The binder, a nanobody, covered a mixed surface on the UPF0473 protein SP70585_0254 from Streptococcus pneumoniae: a helix near the C-terminus, several neighbouring strand residues and a long, acidic loop.

Target sequence: MSHDHNHDHEERELITLVDEQGNETLFEILLTIDGKEEFGKNYVLLVPVNAEEDEDGQVEIQAYSFIENEDGTEGELQPIPEDSEDEWNMIEEVFNSFMEE

Starting binder: QVQLVESGGALVQPGGSLRLSCAASGFVFRLFPMRWYRQAPGKEREWVAAITIFGARTTYEDSVKGRFTISRDDARNTVYLQMNSLKPEDTAVYYCAAAQVGRIIGAHSGDSPLHWGQGTQVTVSS

All structures and outcomes were computed, with binding judged from modelled complexes and never measured. Residues were numbered sequentially along each chain, without an antibody numbering scheme. Each variant was built on, and compared with, the best design so far, called the template. The first template was the starting binder, which could not be placed reliably on the target.

## Variant 1

Bottom line on F54I + I105P: predicted binding was probably poorer. The edits removed an aromatic ring from the binder's CDR2 loop and put a proline in CDR3. Neither design had a trustworthy pose, so contacts could not explain the result.

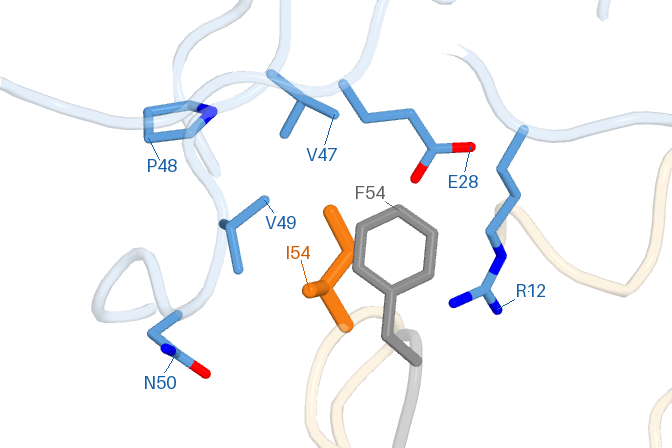
F54I with target Arg12, Glu28 and Val47 to Asn50, showing the old side chain in gray, the new in orange and the target in blue. Dashes in these pictures mark polar contacts in a single prediction; the discussion ignores those that don't recur across predictions.

## Variant 2

With G55N + G102L + H108P on the binder, predicted affinity increased, and this became the template. In the pose that emerged, Leu102 of CDR3 sat against target Val59, Ile61, Phe95 and Met99. Asn55 only grazed target Asn50, and Pro108 made no lasting contact. Covering that hydrophobic patch was the likeliest benefit, although the leucine was not tested alone.

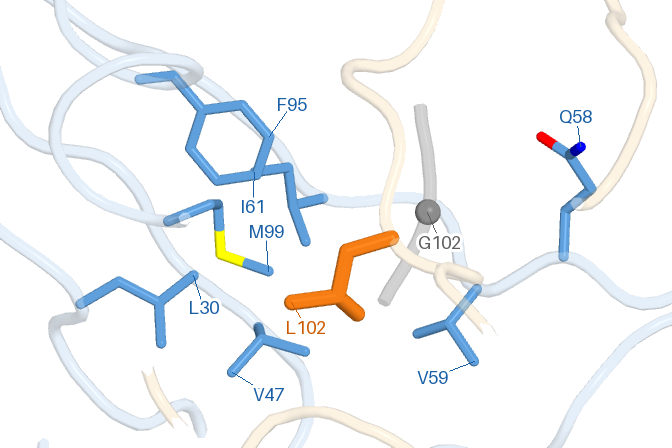
G102L with target Val59, Ile61, Phe95 and Met99.

## Variant 3

The R57K + A99K variant's modelled binding far outperformed the template's, and both edits were carried forward. In CDR2, Lys57 formed a salt bridge with target Glu52, which arginine had only brushed. Binder position 99 had no stable contact before or after, though added positive charge may have suited the acidic target. Elsewhere, binder Phe27 and Phe32 settled against target Glu100.

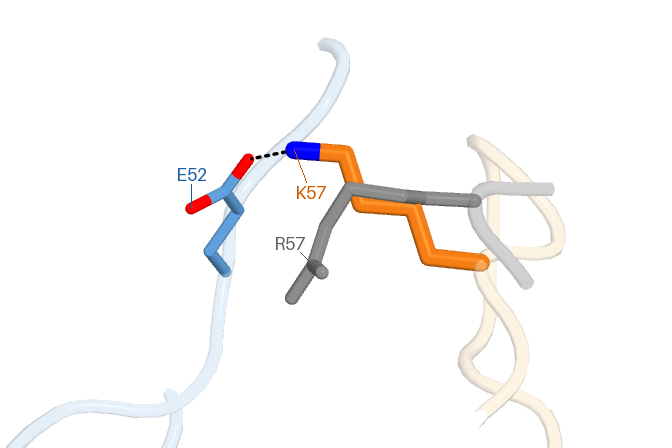
R57K with target Glu52.

## Variant 4

Bottom line on F27Q + K57R: much poorer predicted binding. Phe27 of CDR1 had rested on target Glu100, whereas glutamine only skimmed target His9 and Glu101. Binder Gly26 and Val28 also lost their backbone hydrogen bonds to target Glu101 and Met99. Arg57 kept the salt bridge to target Glu52, which pointed to the CDR1 edit as the likelier cause.

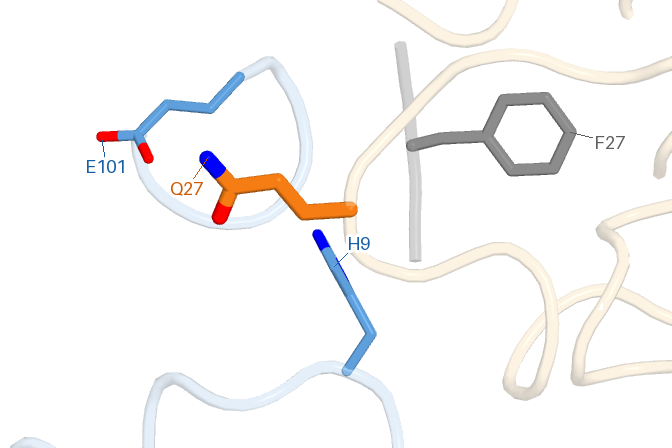
F27Q with target His9 and Glu101, the old binder overlaid on the new pose.

## Variant 5

With R103S + P108R in CDR3, computed affinity fell far below the template's. Ser103 retained the backbone hydrogen bonds to target Val59 and Ile61, but traded packing against target Gln58 for a hydrogen bond. Binder position 108 stayed marginal. Farther away, binder Val2, Gly26 and Phe27 lost their hold on the target's last two residues, Glu100 and Glu101, suggesting a wider shift.

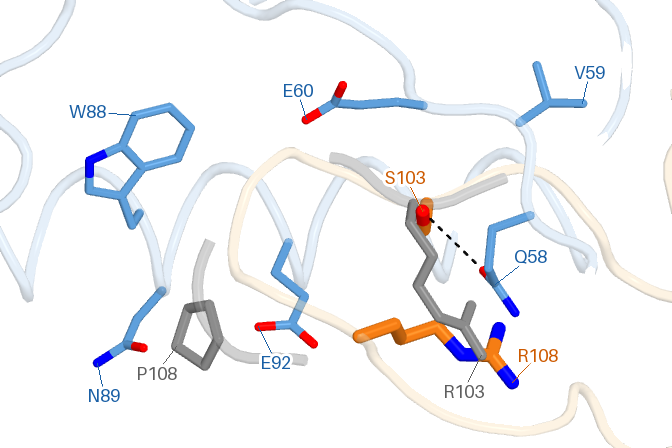
R103S + P108R with target Gln58, Val59, Glu60 and Glu92.

## Variant 6

The F32V + Q100V + L102T variant was predicted to underperform the template by a wide margin. All three original side chains had leaned on target Met99. The two valines hardly reached it, and Thr102 lost it while keeping target Val59, Ile61 and Phe95. Shorter side chains plausibly left the methionine too exposed.

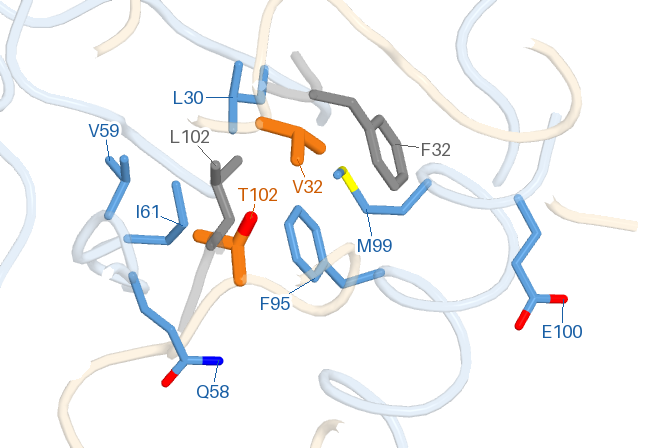
L102T + F32V with target Val59, Ile61, Phe95, Met99 and Glu100.

## Variant 7

Bottom line on K99E + A107G: predicted binding was essentially unaffected, and the template stayed. Neither lysine nor glutamate at binder position 99 held a steady contact, and Gly107 gave up only faint contacts with target Trp88 and Glu92. Tolerance of the charge reversal suggested that Lys99 contributed little in this template.

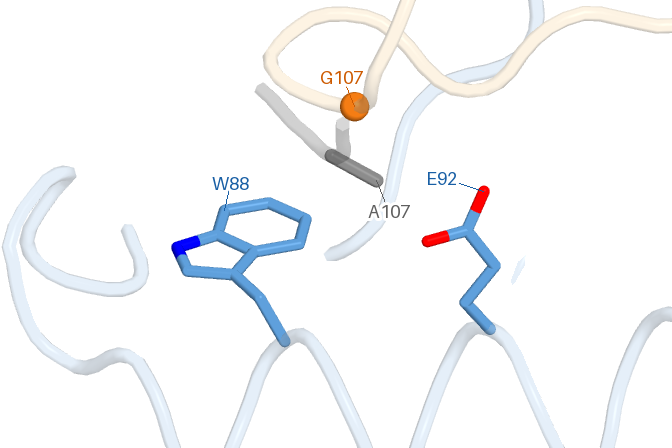
A107G with target Trp88 and Glu92.

## Variant 8

With F54L + Q100N + A107G on the binder, expected affinity dropped sharply. Phe54 had lain against target Val47, Asn50 and Ala51, and Gln100 against target Met99; their smaller replacements made only glancing contacts. Since A107G had been tolerated in the previous variant, these two losses were the stronger suspects.

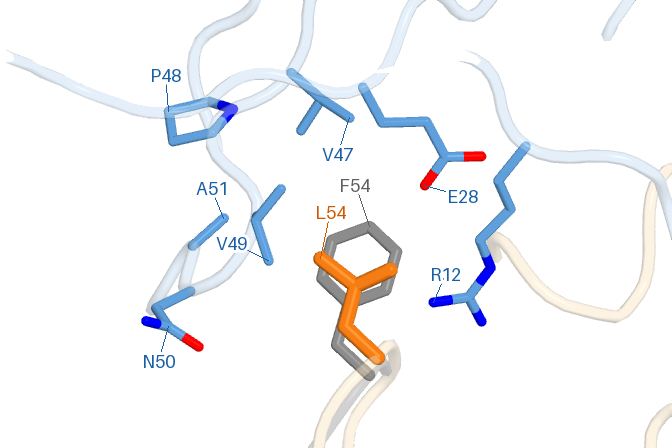
F54L with target Glu28 and Val47 to Ala51.

## Variant 9

The Q100R + I105P variant outperformed the template in predicted binding and replaced it. Arg100 preserved the contact with target Met99, adding a hydrogen bond to target Asn96 and a salt bridge to target Glu100. Pro105, lacking an amide hydrogen, gave up a backbone bond to target Ile61 but nestled against target Glu60, Ile61 and Trp88. Binder Lys99 now also bridged to target Glu53. Either edit, or both, could have produced the gain.

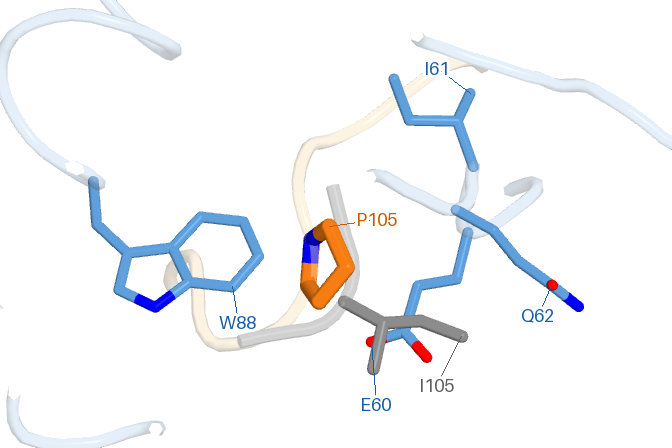
I105P with target Glu60, Ile61, Gln62 and Trp88.

## Variant 10

Bottom line on I53S + F54L + S109G: poorer modelled binding. Binder position 53 remained out of contact and position 109 peripheral. Leu54 kept target Val47 and gained a backbone hydrogen bond to target Arg12, but lost target Val49. That loss, and the broken salt bridge from binder Lys99 to target Glu53, may have outweighed the gain.

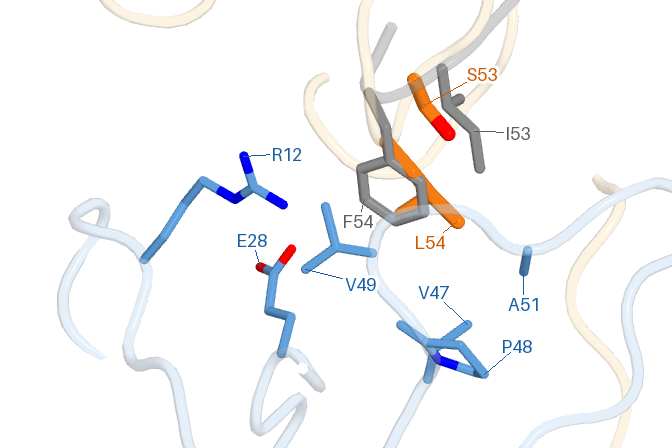
F54L + I53S with target Arg12, Val47 and Val49.

## Variant 11

With P33D + S109G on the binder, predicted affinity roughly matched that of the template, which was retained. Asp33 of CDR1 brought a negative charge close to target Glu53, and binder Lys99 and Arg100 lost their salt bridges. Gly109 stayed at the fringe. New contacts, including binder Phe54 with target Asn50, perhaps compensated.

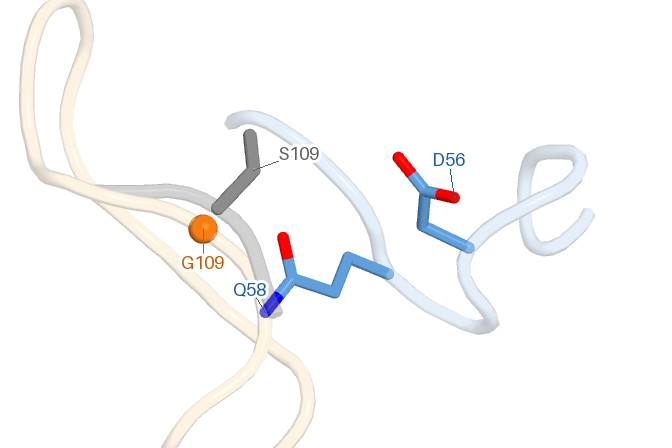
S109G with target Asp56 and Gln58.

## Variant 12

The R30K + P105K variant's computed binding fell far short of the template's. Lys30 of CDR1 conserved the salt bridge to target Glu28. Lys105 restored the backbone bond to target Ile61 but gave up proline's packing against that residue and target Trp88. Binder Val2, Gly26 and Phe27 also lost their contacts with the target's C-terminus. A positive charge beside target Glu60 apparently could not make up for this.

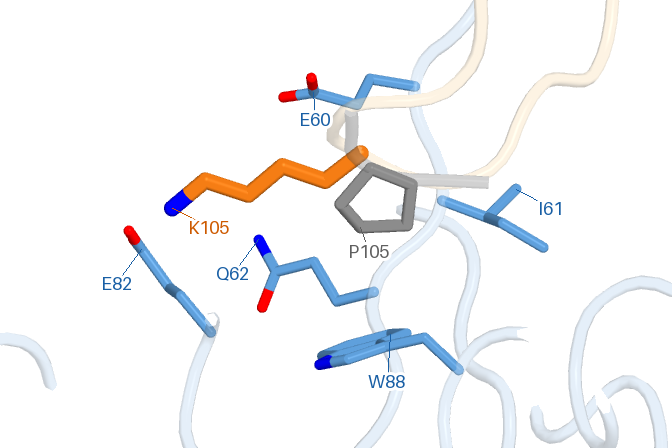
P105K with target Glu60, Ile61 and Trp88.

## Variant 13

Bottom line on R100N + P105I: weaker predicted binding. Asn100 scarcely reached target Met99 and Glu100, and lacked arginine's hydrogen bond and salt bridge. Ile105 recovered the backbone bond to target Ile61 but lost target Trp88. This approximately reversed variant 9, again without separating the two positions.

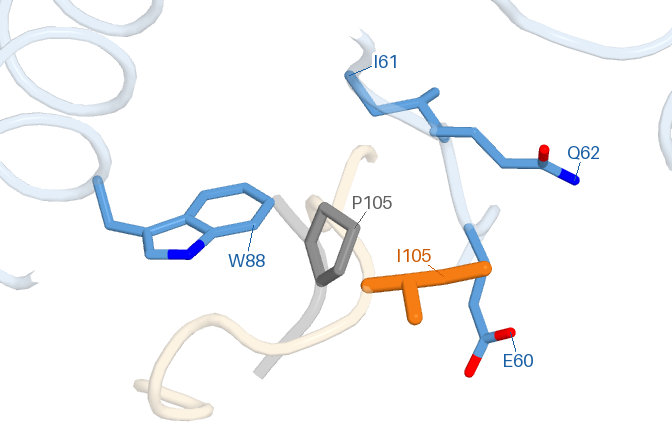
P105I with target Glu60, Ile61, Gln62 and Trp88.

## Variant 14

With G26N + L102Y on the binder, modelled affinity decreased. Asn26 maintained the backbone bond to target Glu101. Tyr102 kept target Val59 and Ile61 but exchanged target Phe95 and Met99 for Val47. The larger, more polar ring seemed less able than leucine to span the target's loop and helix.

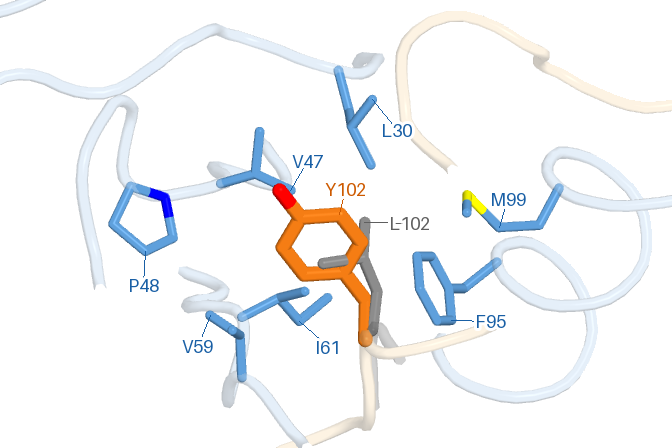
L102Y with target Val47, Val59, Ile61, Phe95 and Met99.

## Variant 15

The V28F + F32H variant was predicted to underperform the template severely. In CDR1, Val28 had fitted against target Phe98 and Met99, with a backbone bond to the latter, while Phe32 had covered target Met99 and Glu100. The variant could not be placed reliably, so crowding by Phe28 and weaker hydrophobic contact from His32 remained conjectures.

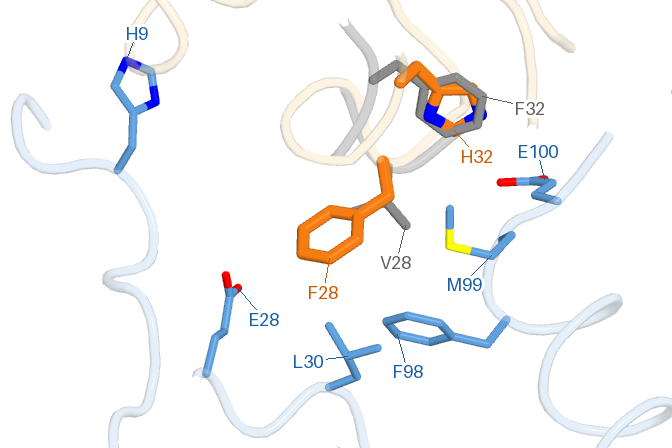
V28F + F32H with target Phe98, Met99 and Glu100.

## Variant 16

Bottom line on R30Y + R103Y + P108E: poorer expected binding. Tyr30 replaced the salt bridge to target Glu28 with a hydrogen bond. Tyr103 kept its backbone bonds but lost the salt bridges to target Asp54 and Glu60, while binder Glu108 approached target Asp56 and Glu60. Each edit made the binder more negative, a probable disadvantage opposite these carboxylates.

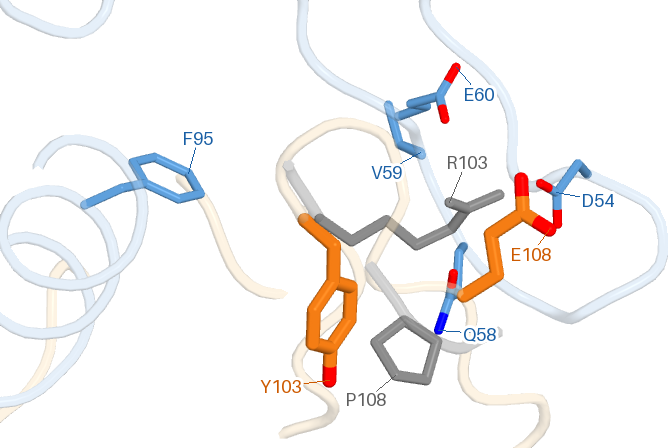
R103Y + P108E with target Asp54, Gln58, Val59 and Glu60.

## Variant 17

With F54L + R100Q + P105K on the binder, predicted affinity decreased steeply. Leu54 lost target Val47, Gln100 retained only target Met99, and Lys105 lost target Trp88. As in the other variant carrying Lys105, binder Val2, Gly26 and Phe27 let go of the target's C-terminus. The cost may have been shared among these sites.

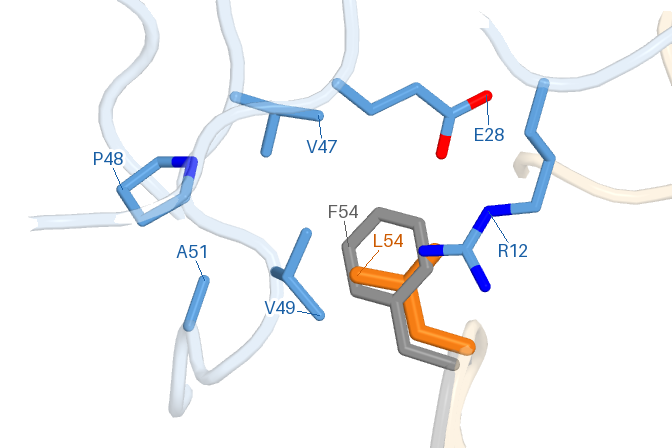
F54L with target Val47, Pro48, Val49 and Ala51.

## Variant 18

The G26N + R103V variant underperformed the template in modelled binding. Both positions kept their backbone bonds, and Val103 still lay against target Gln58 and Glu60. However, arginine's salt bridges to target Asp54 and Glu60 disappeared, as did its hydrogen bond to target Gln58. Together with the serine and tyrosine variants, this suggested that backbone pairing worked best here with a long, positive side chain.

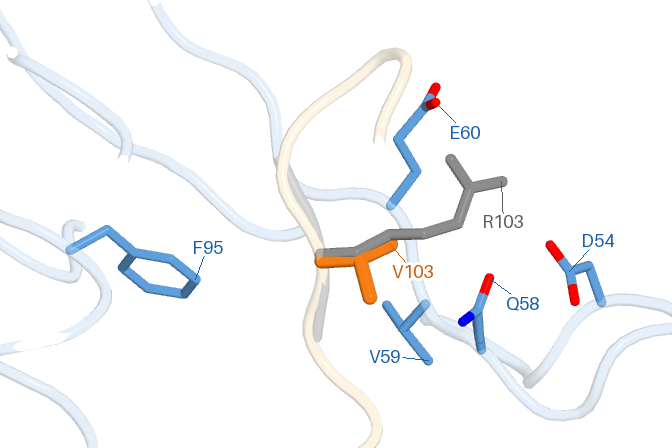
R103V with target Asp54, Gln58, Val59 and Glu60.

## Variant 19

Bottom line on F54L + N55R: poorer predicted binding. Leu54 met target Asn50 and Ala51 in place of Val47 and Val49, and binder Arg55 came close to target Arg12. Reduced hydrophobic contact and local repulsion were both plausible costs, as even an acidic target can present a positive spot.

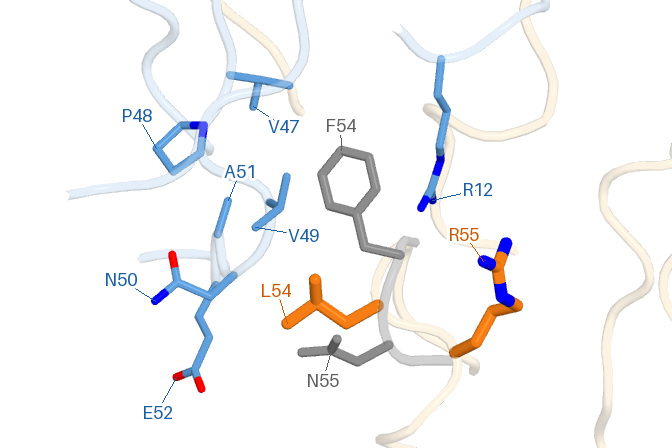
F54L + N55R with target Arg12 and Val47 to Glu52.

## What the predictions favored

The best design was variant 9, which carried G55N + R57K + A99K + Q100R + G102L + I105P + H108P. Its interface was modelled with confidence, and its predicted binding was far better than the starting binder's.

Final binder: QVQLVESGGALVQPGGSLRLSCAASGFVFRLFPMRWYRQAPGKEREWVAAITIFNAKTTYEDSVKGRFTISRDDARNTVYLQMNSLKPEDTAVYYCAAKRVLRIPGAPSGDSPLHWGQGTQVTVSS

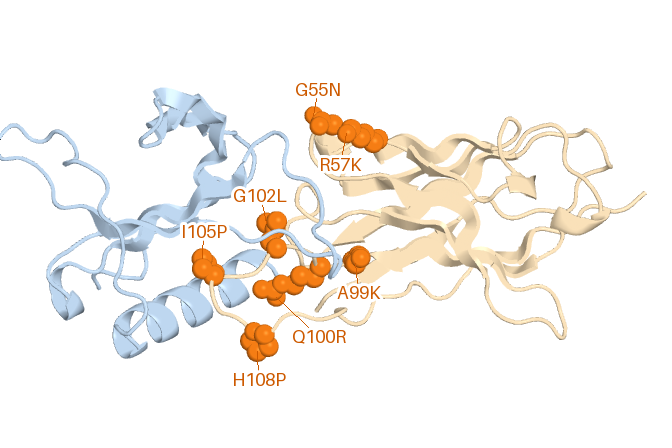
The final complex, with the target in pale blue, the binder in pale orange and side chains differing from the start as orange spheres.

Because edits always came in groups, preferences at single positions were inferences. In CDR3, the predictions favored a medium-sized aliphatic residue, Leu102, between target Val59, Ile61, Phe95 and Met99, with Ile104 and Pro105 reaching target Trp88. Backbone bonds from binder Val101 and Arg103 tied this stretch to target Val59 and Ile61. In CDR1, hydrophobic Phe27, Val28, Leu31 and Phe32 covered target Phe98 to Glu100, and in CDR2, aromatic Phe54 covered target Val47 and Val49.

Around this core, the predictions favored long, positive side chains facing particular carboxylates: binder Arg103 with target Asp54 and Glu60, Arg100 with target Glu100, Lys57 with target Glu52, and Arg30 with target Glu28. Binder positions 33, 99, 107 and 109 appeared more tolerant.

The predictions disfavored variants that shortened the side chains around target Met99, replaced binder Phe27, Phe54 or Arg103, or put tyrosine at binder position 102, lysine at 105 or arginine beside target Arg12. Many of the largest predicted losses coincided with a loosened hold on the target's C-terminus, making that a contact to preserve.